Designing a minibinder against a thioredoxin

The target is thioredoxin from Candidatus Hepatoplasma crinochetorum, a member of a family of small redox proteins.

Target sequence: MVNEFDENKLKKIIGEKKIIIIDFFATWCGPCQMFGPVFEKFSTEYEKKEIIFAKVDVDKYTDFSADQGVTSIPTIVAYKDGKEFLRFTGFRSLENLKKDFKTLL

Starting binder, 71 residues: GKRIRTVKVSKASPNRVVLDGKKYRYYLVNGREVDGKEVWDAYLIDENGNRTPVIVIVEDEEDSSNLTIIQ

The site on the target comprises Pro31, Thr62, Asp63 and Ala66 in helices, and Trp28, Cys29, Val58, Asp59, Val70, Thr71, Ser72 and Ile73 in loops. All structures and binding effects here are computed rather than measured, and they may be mistaken. Each round alters the current lead, meaning the best design so far, and is compared with it. Substitutions are always in the binder.

Round 1. Problem: What does Val29Arg, in strand 3, do to the starting design? Solution: Predicted binding is much weaker, so the starting design stays. Val29 rests against the target's Cys29 and Pro31, whereas the arginine variant yields no reliable model of the complex. A long, charged side chain probably suits this nonpolar patch poorly.

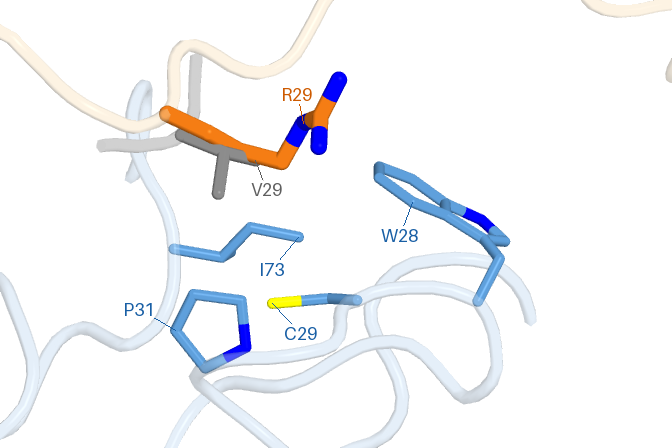
Val29Arg near target Trp28, Cys29, Pro31 and Ile73, with the old side chain gray, the new one orange and target residues blue. Throughout, dashed lines are the polar contacts of just the one model drawn; only those that persist from model to model count as bonds in the text.

Round 2. Problem: How does the binder fare with the loop substitutions Ala12Lys and Ser13Arg? Solution: Predicted binding is improved, and both are carried forward. Neither position touches the target consistently, before or after, so contacts do not explain the gain. Added positive charge might complement the site's aspartates from a distance, but neither substitution can be credited individually.

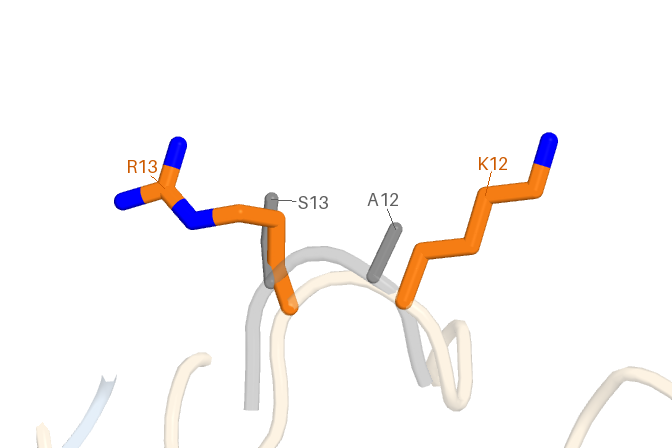
Ala12Lys and Ser13Arg, with no target residue close enough to be drawn.

Round 3. Problem: What follows from pairing Asn15Phe, in a loop, with Leu28Thr, in strand 3? Solution: The variant scores below the current lead and is dropped. Phe15 lies against target Thr71, as the asparagine does. Thr28 keeps the backbone hydrogen bonds to target Thr71 and Ile73, and replaces leucine's packing on target Ser72 with hydrogen bonds to Ser72 and the Thr71 backbone. Binder Trp40 also loses contact with that serine. The new bonds may not repay the lost packing, though Phe15 could contribute too.

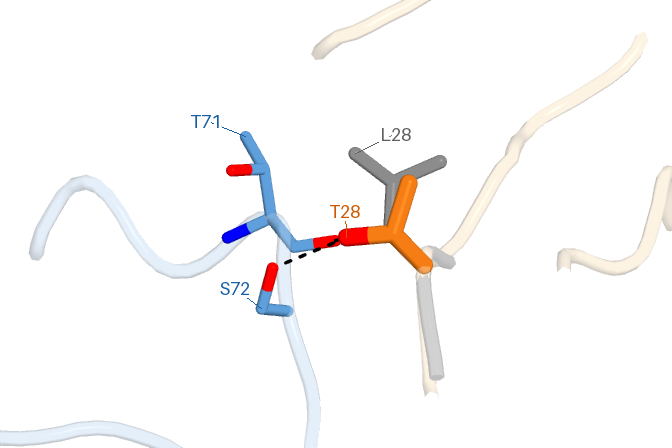
Leu28Thr beside target Thr71 and Ser72.

Round 4. Problem: What happens when Asn15Gln accompanies Arg25Gln, in strand 3? Solution: This design is predicted to bind far more weakly and is discarded. Gln15 preserves the contact with target Thr71. Arg25 forms a salt bridge with target Asp59 and leans on target Thr62, but the shorter, neutral glutamine only grazes Thr62. The missing charge pair is the likelier cause, although the two changes are not separated.

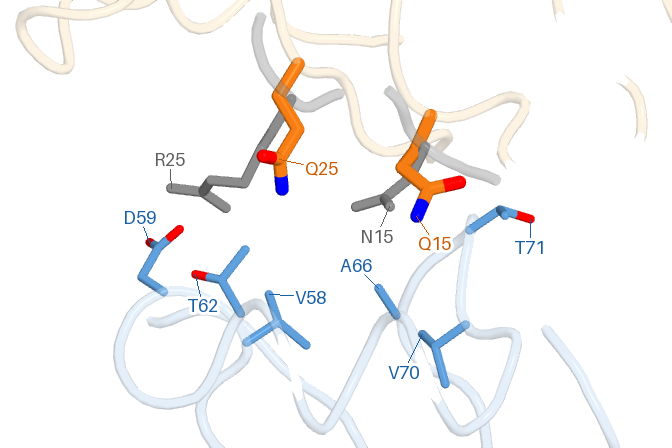
Asn15Gln and Arg25Gln with target Val58, Asp59, Thr62, Ala66, Val70 and Thr71.

Round 5. Problem: How does Ile45Met, in strand 4, compare with the current lead? Solution: Predicted binding is reduced, so isoleucine stays. Ile45 only brushes target Trp28 and Asp59; methionine brushes Asp59 alone, while binder Val29 gains contact with Trp28. These small shifts do not readily explain the loss. Isoleucine, branched close to the backbone, may support the strand better.

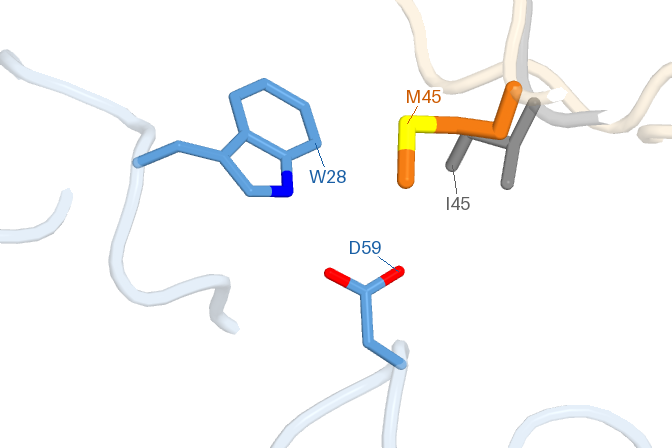
Ile45Met near target Trp28 and Asp59.

Round 6. Problem: What is the effect of Gly31Pro, in strand 3? Solution: Predicted binding is stronger, and this variant becomes the current lead. Neither glycine nor proline makes lasting contact with the target, so any explanation is indirect. Proline restricts the backbone and may steady the neighbouring stretch that carries binder Tyr27, Leu28 and Val29.

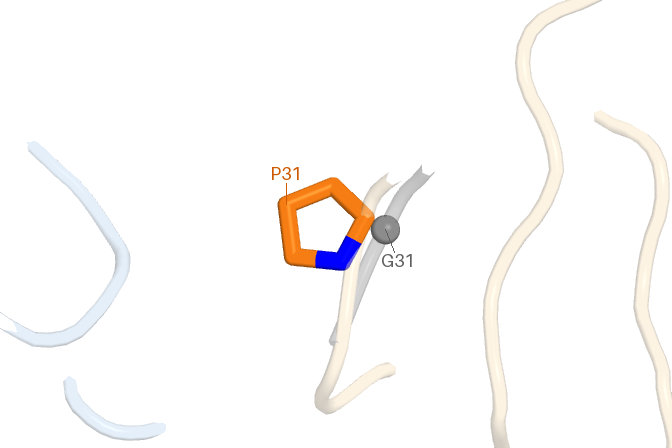
Gly31Pro, with no target residue near enough to appear.

Round 7. Problem: Where do Asn15His and Arg25His together leave the design? Solution: It scores far below the current lead, and neither is kept. Position 15 moves from target Thr71 to Ala66. His25, short and mostly uncharged, hardly reaches target Asp59, giving up the salt bridge and the packing on target Thr62. Binder Pro14 also leaves target Gly69. Binder Tyr27, Val29 and Ile45 gain contacts with target Thr71, Ile73 and Trp28 respectively, but these apparently cannot compensate.

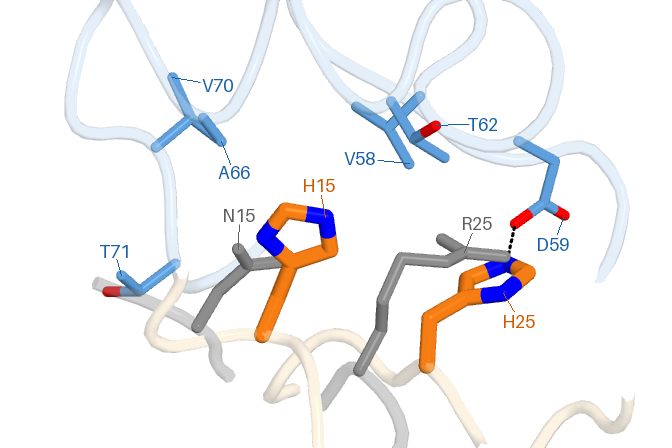
Asn15His and Arg25His with target Val58, Asp59, Thr62, Ala66, Val70 and Thr71.

Round 8. Problem: What comes of combining Val29Asn with Arg51Ala, in strand 5? Solution: Predicted binding is greatly reduced, and the pair is rejected. In the current lead, Val29 touches target Pro31 and Arg51 lies against target Trp28. The variant cannot be placed on the target with confidence. As in round 1, a polar replacement for valine may be at fault, but shortening Arg51 could matter as well.

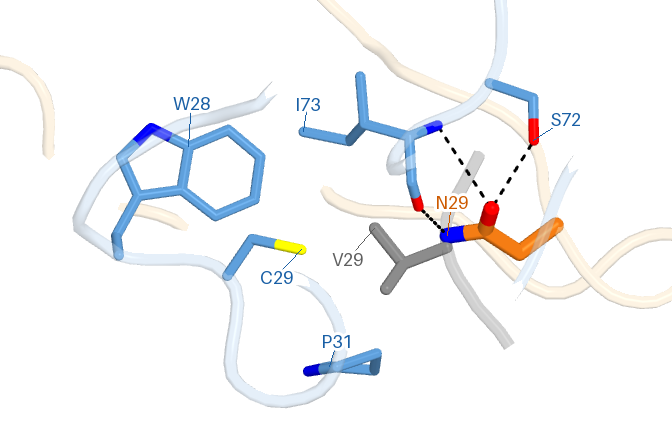
Val29Asn near target Trp28, Cys29, Pro31, Ser72 and Ile73.

Round 9. Problem: How do Arg25Lys and Tyr26Gln, neighbours in strand 3, affect the design? Solution: Predicted binding is much weaker, so the current lead stands. Lysine still packs against target Thr62 but forms no salt bridge with Asp59. Position 26 only skims target Thr71 either way. Binder Ile45 gains contact with target Trp28, and binder Pro14 loses target Gly69. Arginine's reach and broad charged tip may matter beyond charge alone, though removing Tyr26 could also disturb the binder's sheet.

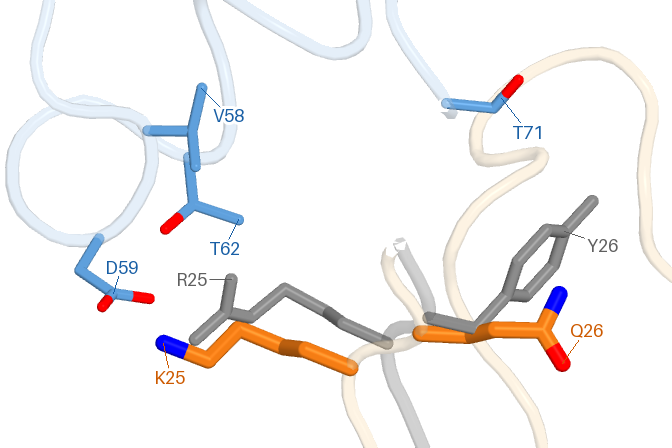
Arg25Lys and Tyr26Gln with target Val58, Asp59, Thr62 and Thr71.

Round 10. Problem: What does Tyr27His, in strand 3, do? Solution: The variant is predicted to bind far more weakly, and tyrosine is retained. Both rings pack against target Trp28, Val58 and Ile73, but only tyrosine hydrogen-bonds to the Val58 backbone. Although binder Val29 picks up contact with target Trp28, the smaller, more polar ring probably fills this hydrophobic spot less well and lacks the reach for that bond.

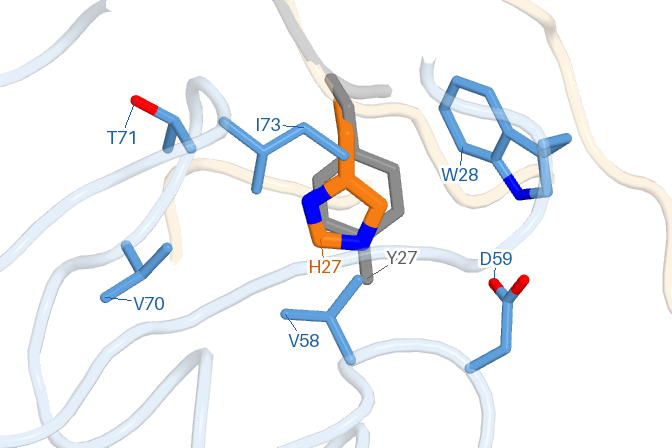
Tyr27His among target Trp28, Val58, Asp59, Val70, Thr71 and Ile73.

Round 11. Problem: What results from Tyr43Met, in strand 4, with Glu62Lys, in a loop? Solution: The pair scores above the current lead and is carried forward. Methionine takes over tyrosine's contact with target Trp28, and binder Val29 gains packing against target Trp28, Cys29 and Ile73. Binder position 62 has no consistent contact in either form. Flexible methionine may let the surfaces settle closer, or the charge reversal may help from afar; this round cannot distinguish the two.

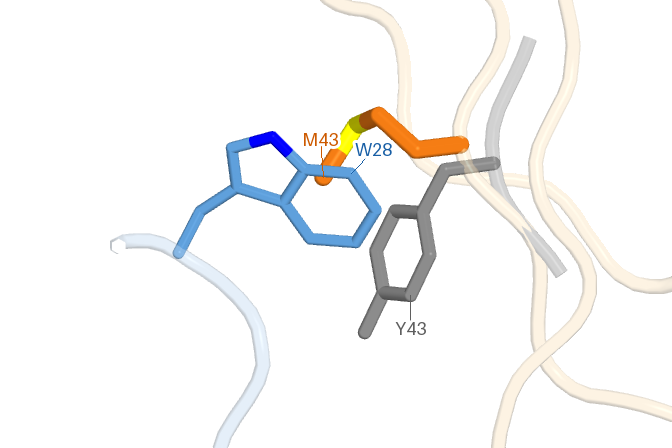
Tyr43Met beside target Trp28.

Round 12. Problem: How does the design respond to Arg25Gln with Leu28Tyr? Solution: Predicted binding is weaker, and both are set aside. Gln25 touches target Thr62 but has no salt bridge to Asp59. Tyr28 retains leucine's contacts and adds a hydrogen bond involving the backbone at the target Ser72 contact. However, binder Tyr27 loses its bond to target Val58, and binder Val29 parts from target Cys29 and Ile73. These losses probably outweigh the new bond, with each substitution's share unknown.

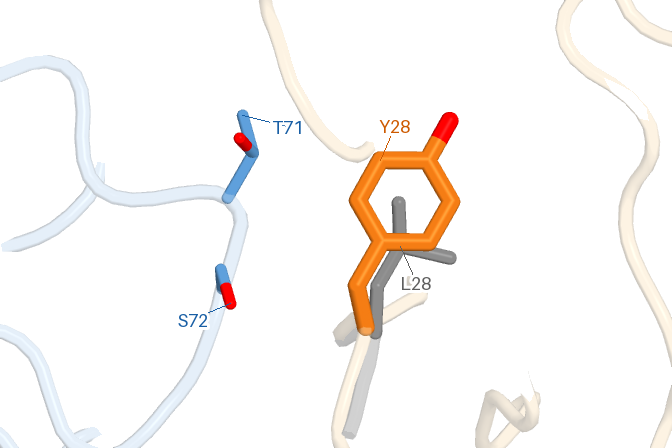
Leu28Tyr beside target Thr71 and Ser72.

Round 13. Problem: What is the outcome of Tyr27Asn? Solution: Predicted binding is sharply reduced, so tyrosine stays. Asparagine touches only target Ile73, losing the packing on Trp28 and Val58 and the hydrogen bond to the Val58 backbone. Binder Arg51 also comes away from target Trp28. Together with round 10, this suggests that the position needs both a large ring and a far-reaching hydroxyl.

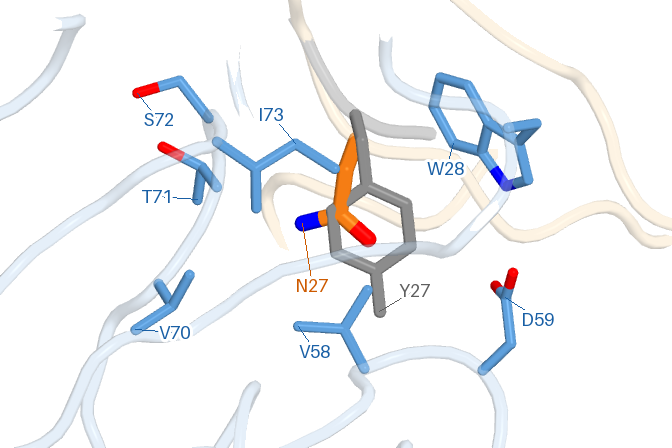
Tyr27Asn among target Trp28, Val58, Asp59, Val70, Thr71, Ser72 and Ile73.

Round 14. Problem: How does Arg25Glu perform? Solution: It scores far below the current lead and is discarded. Glutamate cannot pair with target Asp59 and scarcely meets target Thr62. Binder Tyr27 loses its bond to target Val58 while gaining contact with Thr71. Binder Arg13 now forms a salt bridge with target Asp63, and binder Ile45 reaches target Trp28, yet these seem insufficient. This lone substitution supports the importance of Arg25, though charge repulsion may add to the penalty.

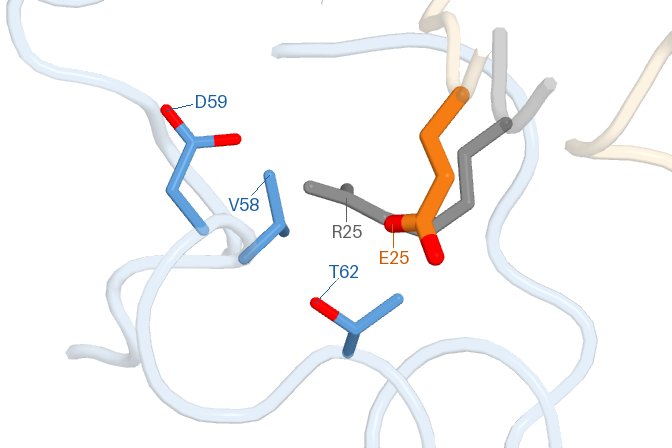
Arg25Glu near target Val58, Asp59 and Thr62.

Round 15. Problem: What happens with Ile45Asp and Arg51Lys together? Solution: The design is predicted to bind much more weakly, and neither is adopted. Where isoleucine merely grazes target Asp59, Asp45 places a like charge close by. Lys51 keeps arginine's contact with target Trp28 and forms a salt bridge with Asp59, while binder Arg25 loses its own. Binder Tyr27 exchanges its bond to target Val58 for packing on Val70 and Thr71. Repulsion and rearranged pairing are both plausible causes.

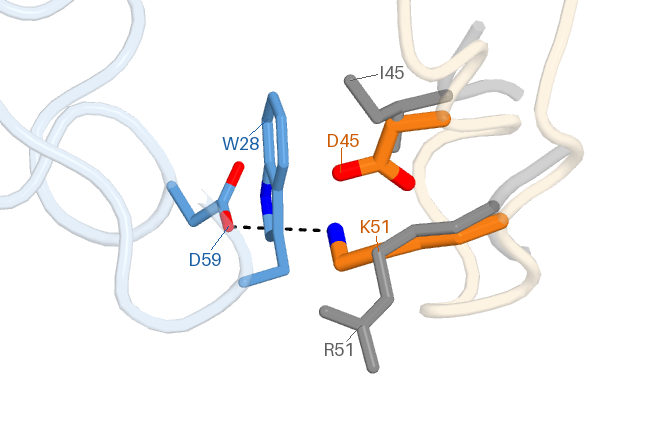
Ile45Asp and Arg51Lys near target Trp28 and Asp59.

Round 16. Problem: What does Leu28Gln do on its own? Solution: Predicted binding is reduced, so leucine remains. Glutamine keeps the backbone bonds to target Thr71 and Ile73 and the packing on Ser72, to which it adds a hydrogen bond. Binder Arg13 gains contact with target Ala66 and Asp63, including a salt bridge to the latter. Yet binder Tyr27 loses its bond to target Val58, and binder Val29 leaves target Cys29 and Ile73. Leucine may seat this strand better than the more polar alternatives.

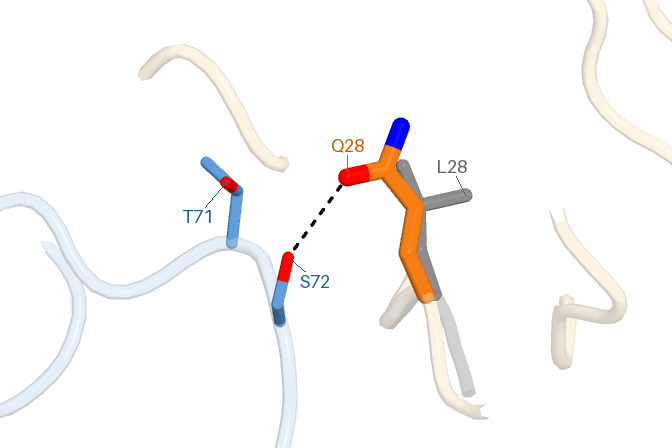
Leu28Gln beside target Thr71 and Ser72.

Round 17. Problem: How does Ile45Arg compare? Solution: Predicted binding is weaker, and isoleucine is kept. Like isoleucine, arginine only brushes target Asp59, and it also grazes target Thr62. Binder Arg25 loses its salt bridge. Binder Tyr27 leaves target Trp28 and its bond to Val58, instead touching Val70 and bonding to the backbones of target Thr62 and Ala66. As with the other replacements here, removing isoleucine may unsettle the support for neighbouring interface residues.

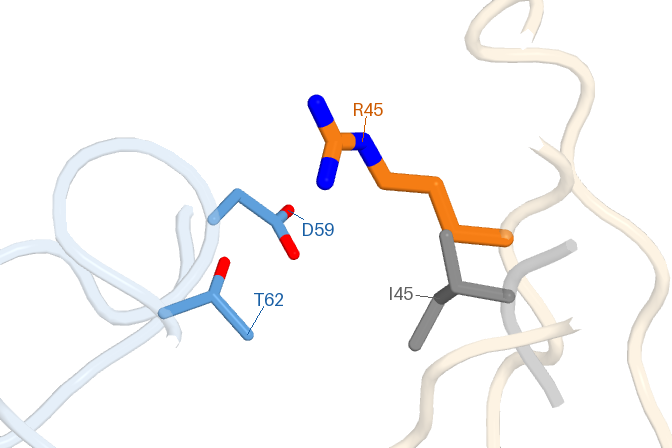
Ile45Arg near target Asp59 and Thr62.

The best design overall comes from round 11 and carries Ala12Lys, Ser13Arg, Gly31Pro, Tyr43Met and Glu62Lys. Its predicted binding is much stronger than that of the starting design, and its interface is modelled with confidence.

Final binder: GKRIRTVKVSKKRPNRVVLDGKKYRYYLVNPREVDGKEVWDAMLIDENGNRTPVIVIVEDEKDSSNLTIIQ

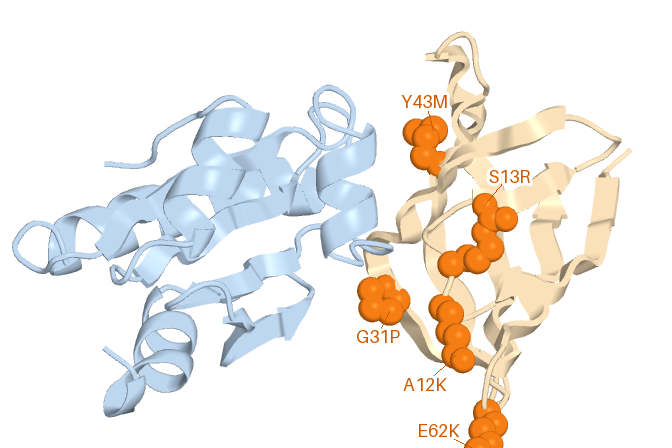
The whole final complex, with the target pale blue, the binder pale orange and side chains that differ from the start as orange spheres.

The predictions favor an interface built around binder strand 3. Position 25 calls for arginine, pairing with target Asp59 and resting on Thr62. Position 27 calls for tyrosine, packed among target Trp28, Val58 and Ile73 and bonded to the Val58 backbone. Leucine is preferred at 28, where the binder's backbone pairs with target Thr71 and Ile73. A compact, nonpolar valine suits 29, against target Trp28, Cys29, Pro31 and Ile73.

Around this core, binder Met43 and Arg51 cover target Trp28, and binder Arg16 pairs with target Asp63. Binder Pro14, Asn15, Asn30 and Trp40 touch target Ala66, Thr71, Pro31 and Ser72 respectively. Beyond the direct contacts, the predictions favor isoleucine at binder position 45, proline at 31 and, more tentatively, positive residues at 12, 13 and 62. They disfavor acidic side chains near target Asp59, smaller residues at binder position 27, polar ones at 29, and extra hydrogen bonds at 28 that come at the expense of neighbouring contacts.